# Reshaping a minibinder for the regulator of nucleoside diphosphate kinase

The starting design is a helical minibinder of 65 residues, set against a largely helical face of the regulator of nucleoside diphosphate kinase from Sphingomonadaceae. Every structure and binding outcome here is computed, not measured.

Target: MTKLTSAERPPIYMIDTEADALSELAISAENRLPQVSELLLEEISRAIIFDADSIPDDVVTMLAIVQFRDEATGASRSAQLVYPCDADISQDRISILTPVGSGLIGLQRGQSILWPDRDGRKRFLTVVSVMRPSPSSVDPVGENLVDSQEGAQRAQTRG

Starting design: PSPRQFMMMFLWRVPIRVKKLAQQGKEGEARAAIRALSPENFEEYKKIVEKYGPHSTVDLEKLLQ

The predicted pose of the binder on its target:
């Protein structure tokens, strides 16, 4: 694997509130997942910080659906980058607390990063495309919040 | 999490905020944020900076003078 200094670790970008959340997450996982915790803190420390409203649309942020190429497999994959509690390989949801997940955060479309796998072997991950979630695609939780039965609450009150 | 982990979770917000302020050209505010730290938190902040190096394009060495 060829070592290229600037091409191996491009500048990355991160939303300020996500940087806060991810640093907290990385610290909480430091004993259980020391490799990924350290990698994620390194990325947070070097990231260029943006407000959510100003970060370019083609930067990998949390909940983005990312098409990327993993040099180790030679294949392109599509996955959503998620917090650990939402990870699900069968649904193509990759946890941020994985080598792949931590390597993708903050990359812009077309960028590659030289990144270790679980065994510490480095290979390039390349972002091919990024689709960030639309606010309108989020279910309005307040519409059916509380006890999961908004209609039942009214029926309960009338019954 | 341990008491030290809770401190570190909160403290890591400082380098992120300092970097953002410096990116905005607000170096005086960035310096003030560092100088507002308690002596104990400042020592831990210095350890973070030393371990992870300068945070991007900010000249943190000059801010610590």
């Amino acid at each position: 694997m060829t070592k290229l200094t600037s091409a191996e670790r491009p500048p990355i970008y991160m939303i300020d509130t996500e940087a806060d959340a991810l640093s907290e997450l990385a610290i909480s996982a430091e004993n259980r997942l020391p490799q990924v915790s350290e990698l994620l803190l390194e990325e947070i420390s070097r990231a260029i910080i943006f407000d959510a409203d100003s970060i370019p649309d083609d930067v990998v942020t949390m909940l983005a659906i990312v098409q990327f190429r993993d040099e180790a497999t030679g294949a392109s994959r599509s996955a959503q980058l998620v917090y650990p509690c939402d990870a699900d390989i069968s649904q193509d949801r990759i946890s941020i607390l994985t080598p792949v997940g931590s390597g993708l955060i903050g990359l812009q479309r077309g960028q590659s990063i030289l990144w270790p796998d679980r065994d510490g072997r480095k290979r390039f991950l390349t972002v091919v495309s990024v689709m960030r979630p639309s606010p309108s695609s989020v279910d309005p939780v307040g519409e059916n919040l509380v006890d999961s039965q908004e209609g039942a609450q009214r029926a309960q009150t009338r019954g | 999490p341990s008491p030290r982990q809770f401190m570190m979770m909160f403290l890591w917000r400082v380098p992120i905020r300092v970097k953002k302020l410096a990116q905005q050209g607000k170096e005086g505010e960035a310096r003030a944020a560092i100088r507002a730290l308690s002596p104990e938190n400042f020592e831990e902040y210095k350890k973070i900076v030393e371990k992870y190096g300068p945070h991007s394009t900010v000249d943190l060495e000059k801010l610590l003078q």

The binder's first helix supplies most of the interface. Its Met8, Met9 and Trp12 gather around target Ile27, and its Ile16 sits against target Ala19, Ile44 and Ile49. Alongside, binder Arg13 pairs with target Asp20, and binder Lys20 with target Asp16 and Asp51. From the third helix, Lys51, Tyr52 and His55 meet the target between Glu38 and Ser45.

Each round changes binder residues in the reference, meaning the best design so far.

## 1. Arg13 to Lys, Ser56 to Tyr

If the binder takes Arg13 to Lys and Ser56 to Tyr, the complex is predicted to form less readily. The lysine still touches target Asp20, but its salt bridge goes to Glu24, while Tyr56 leans on target Ser45, which serine only grazed. The shifted charge pairing may be the cost, though neither change is tested alone. Both are dropped.

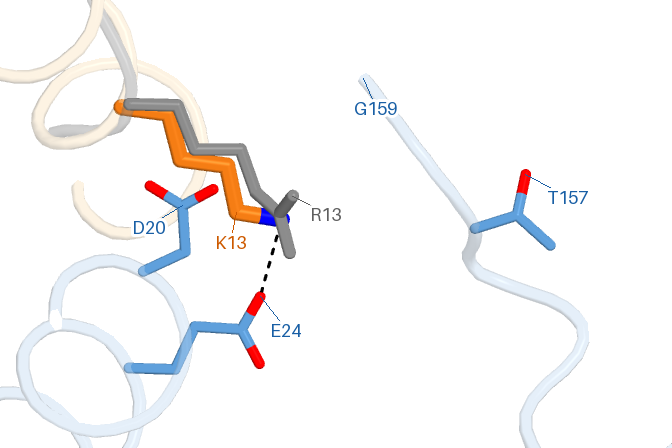
Arg13 to Lys near target Asp20 and Glu24, with the old side chain gray, the new one orange and target residues blue. Here and below, any dashes link polar atoms that lie close in one sampled model; only those that persist from model to model count as bonds in the text.

## 2. Phe6 to Leu, His55 to Tyr

Computed against the reference, Phe6 to Leu with His55 to Tyr is flat for binding. Position 6 has no lasting contact either way. Tyr55 rests on target Arg46 but gives up histidine's packing and backbone hydrogen bond at target Ser45, plausibly an even trade. The starting design stays.

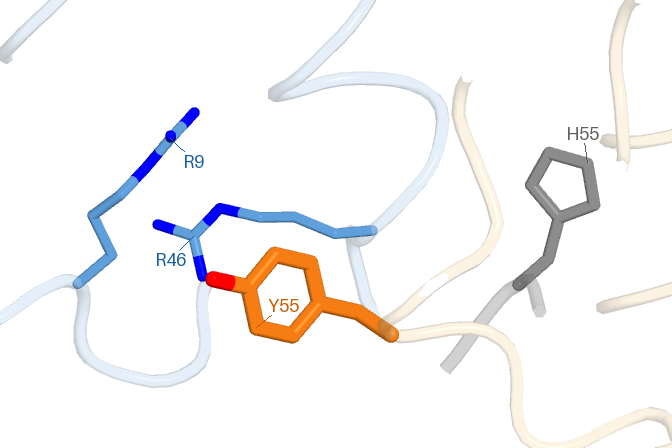
His55 to Tyr beside target Arg9 and Arg46, with the old binder superposed on the new pose.

## 3. Glu50 to Ala, Lys51 to Arg

The binder with Glu50 to Ala and Lys51 to Arg is expected to bind more avidly than the reference. Arg51 keeps the salt bridge to target Glu38, and position 50 makes no stable contact, so the contacts leave the gain unexplained. Arginine may pair better with the carboxylate, or shedding a negative charge may suit this acidic face. Both changes carry forward.

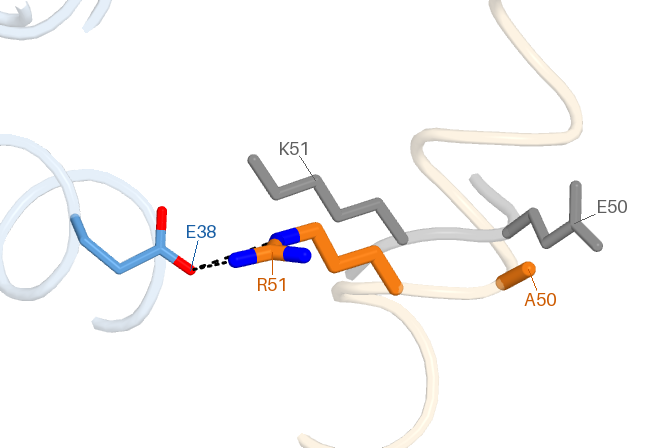
Lys51 to Arg and Glu50 to Ala, shown with target Glu38.

## 4. Ile16 to Phe, Lys20 to His

With Ile16 to Phe and Lys20 to His, the complex is predicted to form far less readily. The binder cannot be placed reliably, so there are no new contacts to read. Phenylalanine may fit poorly against target Ala19 and Ile44, and a mostly neutral histidine would hardly replace lysine's bridges to target Asp16 and Asp51. Neither is kept.

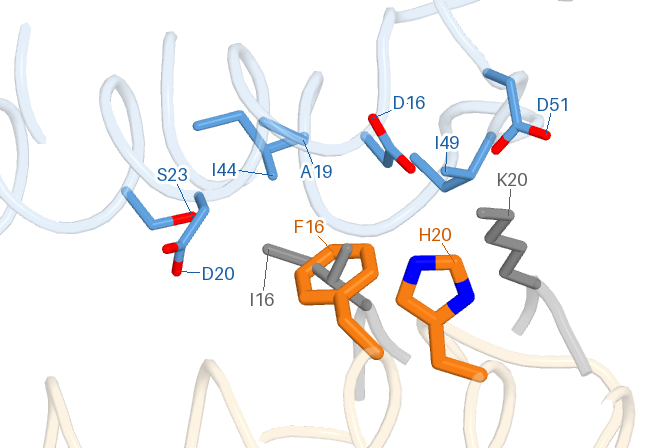
Ile16 to Phe and Lys20 to His among target Asp16, Ala19, Ile44, Ile49 and Asp51.

## 5. Arg13 to Glu, Arg51 to Leu

The computed outcome of Arg13 to Glu with Arg51 to Leu is strongly negative for binding. Glu13 puts a negative charge beside target Asp20, where arginine bridged to Asp20 and Glu24. Target Glu38 loses both its bridge to position 51 and its packing with binder Tyr52. New contacts, including a hydrogen bond from binder His55 to target Glu42, apparently cannot offset the poorer electrostatics. The reference stands.

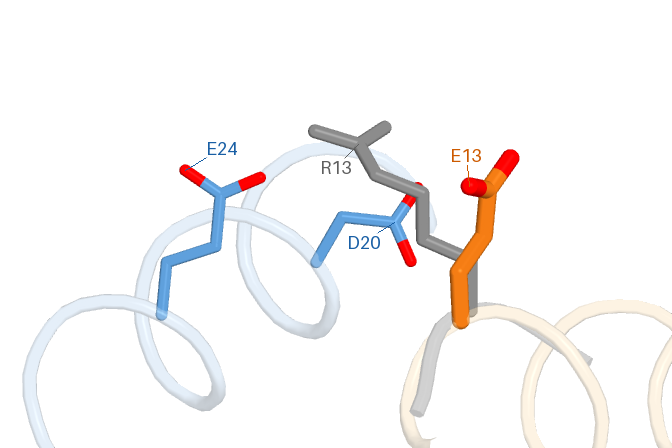
Arg13 to Glu next to target Asp20 and Glu24.

## 6. Ile16 to Phe, Arg51 to Lys

A binder carrying Ile16 to Phe and Arg51 to Lys is expected to bind far less avidly than the reference. No dependable pose emerges. Since lysine at 51 was compatible with the starting interface, suspicion falls mainly on phenylalanine displacing isoleucine's packing. Both are discarded.

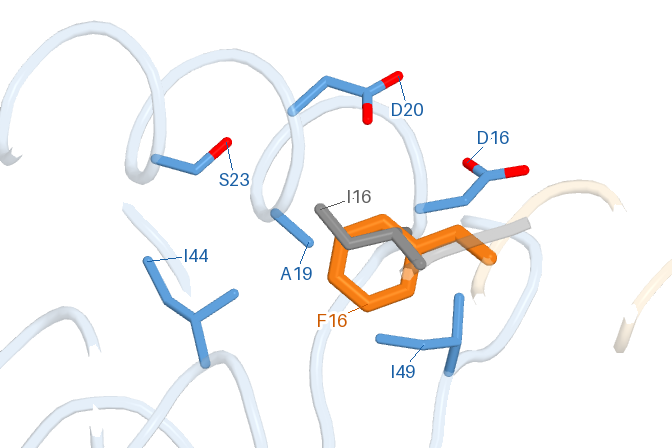
Ile16 to Phe, surrounded by target Ala19, Asp20, Ile44 and Ile49.

## 7. Lys19 to Met, Glu61 to Gln

Given Lys19 to Met and Glu61 to Gln, the complex is predicted to form more readily. Lysine hydrogen-bonded to the target backbone at Ile44, Ser45 and Ala47; methionine instead lies against target Ser45 and Ile49. Binder Gln23 and Ser56 pick up backbone bonds to target Ala47 and Ser45, respectively, although Gln23 loses its packing against target Ile49.

The backbone may thus find partners without the cost of burying a charge. Position 61 makes no lasting contact, but losing its negative charge could also help. This becomes the reference.

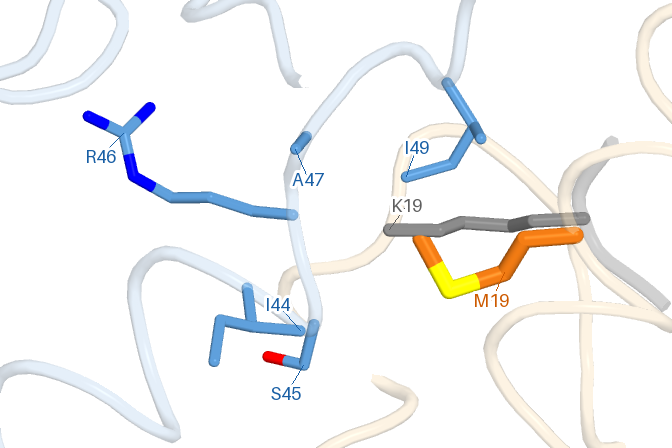
Lys19 to Met along target Ile44, Ser45, Ala47 and Ile49.

## 8. Ile16 to Leu, Tyr52 to Lys

Computed against the reference, Ile16 to Leu with Tyr52 to Lys is strongly negative for binding. The pose becomes uncertain. Tyr52 had spread across target Glu38, Leu41, Glu42 and Ser45 and hydrogen-bonded to Glu38, a role lysine probably cannot fill despite its favorable charge. Leucine's different branching may contribute too. Neither carries forward.

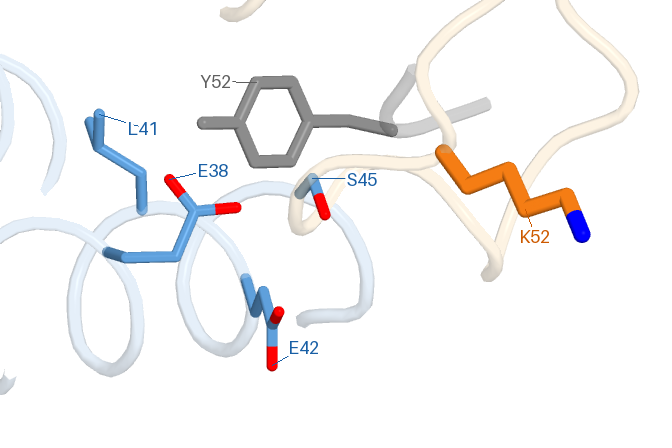
Tyr52 to Lys by target Glu38, Leu41, Glu42 and Ser45, with the variant superposed on the earlier pose.

## 9. Arg13 to Tyr, Ile16 to Val

The binder with Arg13 to Tyr and Ile16 to Val is expected to bind much less avidly than the reference. Tyrosine only brushes target Asp20, with no salt bridge, and valine touches target Ala19 and Ile49 but misses Ile44. Binder Gln5 also loses its hydrogen bond to target Glu30. Charge pairing and packing may both matter here, and the reference is retained.

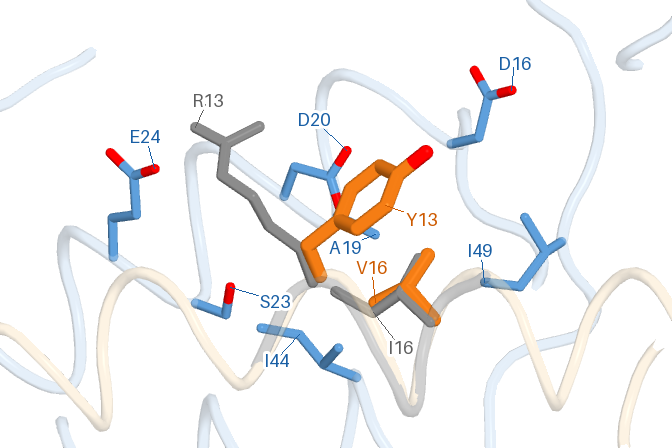
Ile16 to Val and Arg13 to Tyr, with target Ala19, Asp20, Glu24, Ile44 and Ile49.

## 10. Ile16 to Thr, Tyr52 to Ile

If the binder takes Ile16 to Thr and Tyr52 to Ile, the modelled complex forms far less readily. Threonine trades target Ala19 and Ile44 for Ile49, and Ile52 retains only target Ser45. Binder Arg51 also parts from target Glu38, and binder Trp12 from target Ser23, suggesting that the smaller side chains loosen their surroundings. Both are dropped.

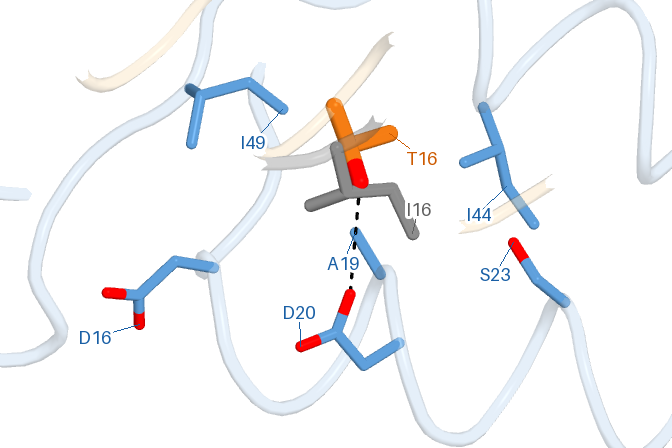
Ile16 to Thr facing target Ala19, Ser23, Ile44 and Ile49.

## 11. Met8 to Leu, Thr57 to Pro

The computed outcome of Met8 to Leu with Thr57 to Pro is flat for binding. Leucine covers target Ile27 as methionine did. In the binder's loop, proline settles on target Arg46, which threonine only skimmed, with no evident benefit. The reference is unchanged.

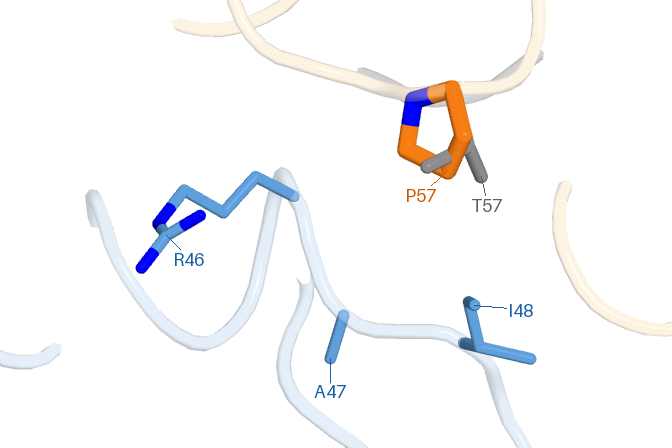
Thr57 to Pro near target Arg46, Ala47 and Ile48.

## 12. Met8 to Leu, Pro15 to Phe, His55 to Tyr

With Met8 to Leu, Pro15 to Phe and His55 to Tyr, the binder is expected to bind more avidly than the reference. Leu8 stays on target Ile27, and Phe15 reaches target Ser45 from a previously idle position. Where histidine just grazed target Arg46, Tyr55 lies across target Glu42, Ser45 and Arg46 and hydrogen-bonds to Glu42. Binder Ser56 loses its backbone bond to target Ser45.

Broader aromatic packing is a plausible reason, and removing proline may steady the helix. Leu8 and Tyr55 each appeared in neutral rounds, which hints at Phe15 without isolating it. All three carry forward.

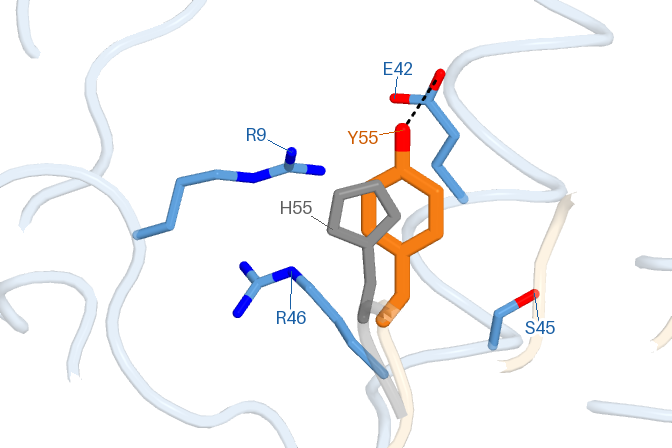
His55 to Tyr among target Arg9, Glu42, Ser45 and Arg46.

## 13. Gln23 to Ile, Tyr52 to Lys, Ser56 to Asp

After Gln23 to Ile, Tyr52 to Lys and Ser56 to Asp, the complex is predicted to form far less readily. As in round 8, a design with Lys52 has no trustworthy placement. Losing the ring is a likely cause, but isoleucine's side chain also cannot make glutamine's bonds to the target backbone at Ala47 and Ile49, and aspartate adds negative charge. None is kept.

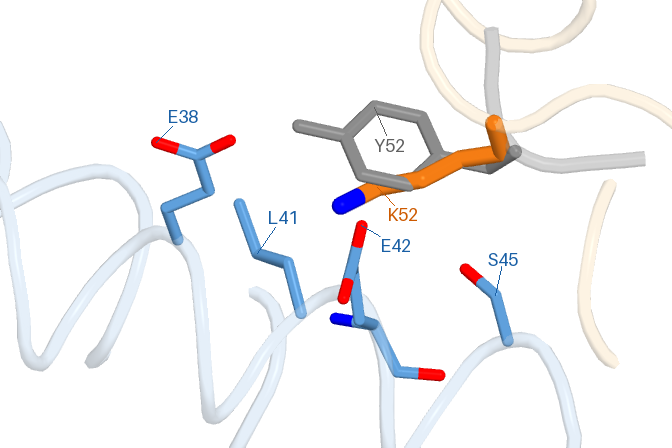
Tyr52 to Lys opposite target Glu38, Leu41, Glu42 and Ser45.

## 14. Phe15 to His, Lys20 to Arg

Computed against the reference, Phe15 to His with Lys20 to Arg is neutral for binding. Histidine swaps packing for a hydrogen bond at target Ser45. Arginine keeps target Asp51 and Ile49, loses the bridge to Asp16 and reaches Phe50. Preserving a ring and a positive charge seems sufficient, and the reference stays.

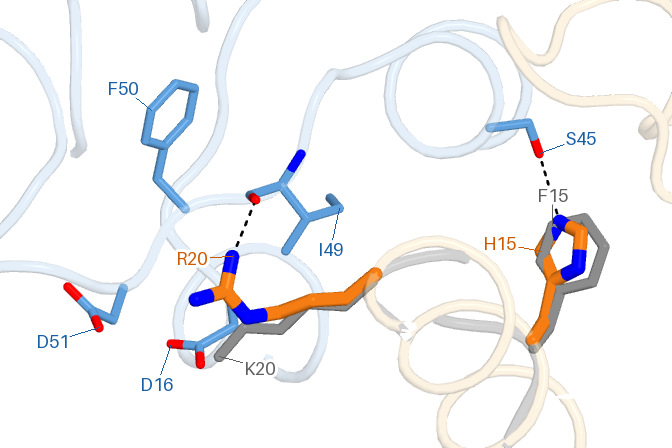
Lys20 to Arg and Phe15 to His, with target Asp16, Ser45, Ile49, Phe50 and Asp51.

## 15. Met9 to Phe, Lys20 to Leu, Tyr52 to Gln

The binder with Met9 to Phe, Lys20 to Leu and Tyr52 to Gln is expected to bind far less avidly than the reference. Phe9 misses target Ser28, Leu20 forfeits the bridges to target Asp16 and Asp51, and Gln52 touches only target Ser45. Any of these losses could contribute, and all three changes are dropped.

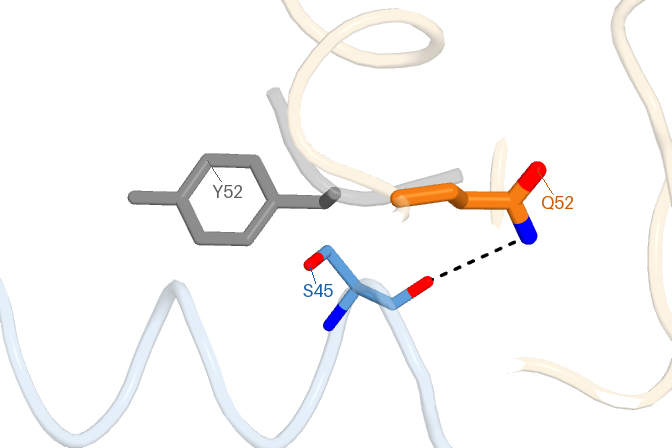
Tyr52 to Gln beside target Ser45, with the old binder superposed on the new pose.

## 16. Ile16 to Trp, Tyr55 to Asn

If the binder takes Ile16 to Trp and Tyr55 to Asn, the complex is predicted to form about as readily. Tryptophan leaves target Ile44 but lies against Asp16, Ala19 and Asp20, hydrogen-bonding to Asp20. Asn55 gives up target Glu42 and bonds to Ser45. Bulk alone therefore seems not to explain the Phe16 results; the indole may compensate through a bond that phenylalanine cannot offer. The reference holds.

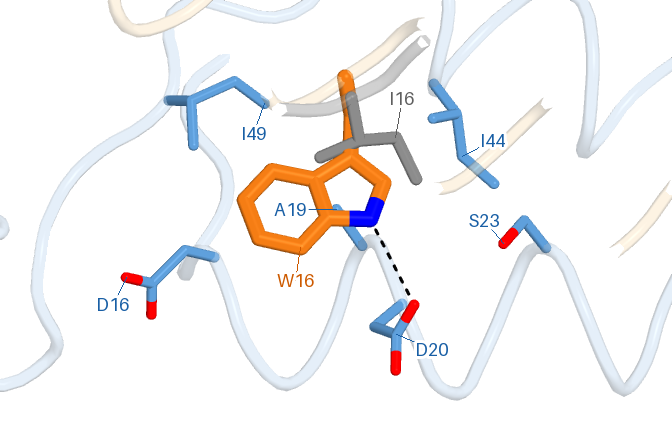
Ile16 to Trp among target Asp16, Ala19, Asp20 and Ile44.

## The resulting design

The best design comes from round 12 and is predicted to bind far better than the start, with a confidently modelled interface. It carries Met8 to Leu, Pro15 to Phe, Lys19 to Met, Glu50 to Ala, Lys51 to Arg, His55 to Tyr and Glu61 to Gln.

Final design: PSPRQFMLMFLWRVFIRVMKLAQQGKEGEARAAIRALSPENFEEYKKIVARYGPYSTVDLQKLLQ

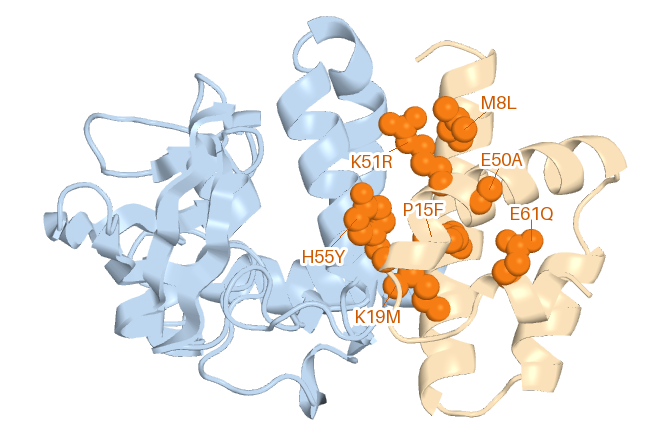
The whole final complex, with the target pale blue, the binder pale orange and side chains that differ from the start as orange spheres.

## What this target wants

The predictions favor a hydrophobic stripe on the binder's first helix: Leu or Met at 8, Met9 and Trp12 around target Ile27, Ile16 against target Ala19 and Ile44, and a ring at 15 with Met19 near target Ser45. Binder Gln5 and Gln23 tie the ends to the target backbone. On the third helix, tyrosines at 52 and 55 combine packing with hydrogen bonds to target Glu38 and Glu42.

Around these, the models favor positive side chains: Arg13 for target Asp20 or Glu24, Lys or Arg at 20 for target Asp51, and Arg51 for target Glu38.

Because changes always came together, individual blame is inferred. Still, the predictions argue against removing or reversing those charges, replacing Tyr52 with a nonaromatic residue, or putting Phe, Leu, Val or Thr at 16, where tryptophan is the only replacement tried that appears tolerated.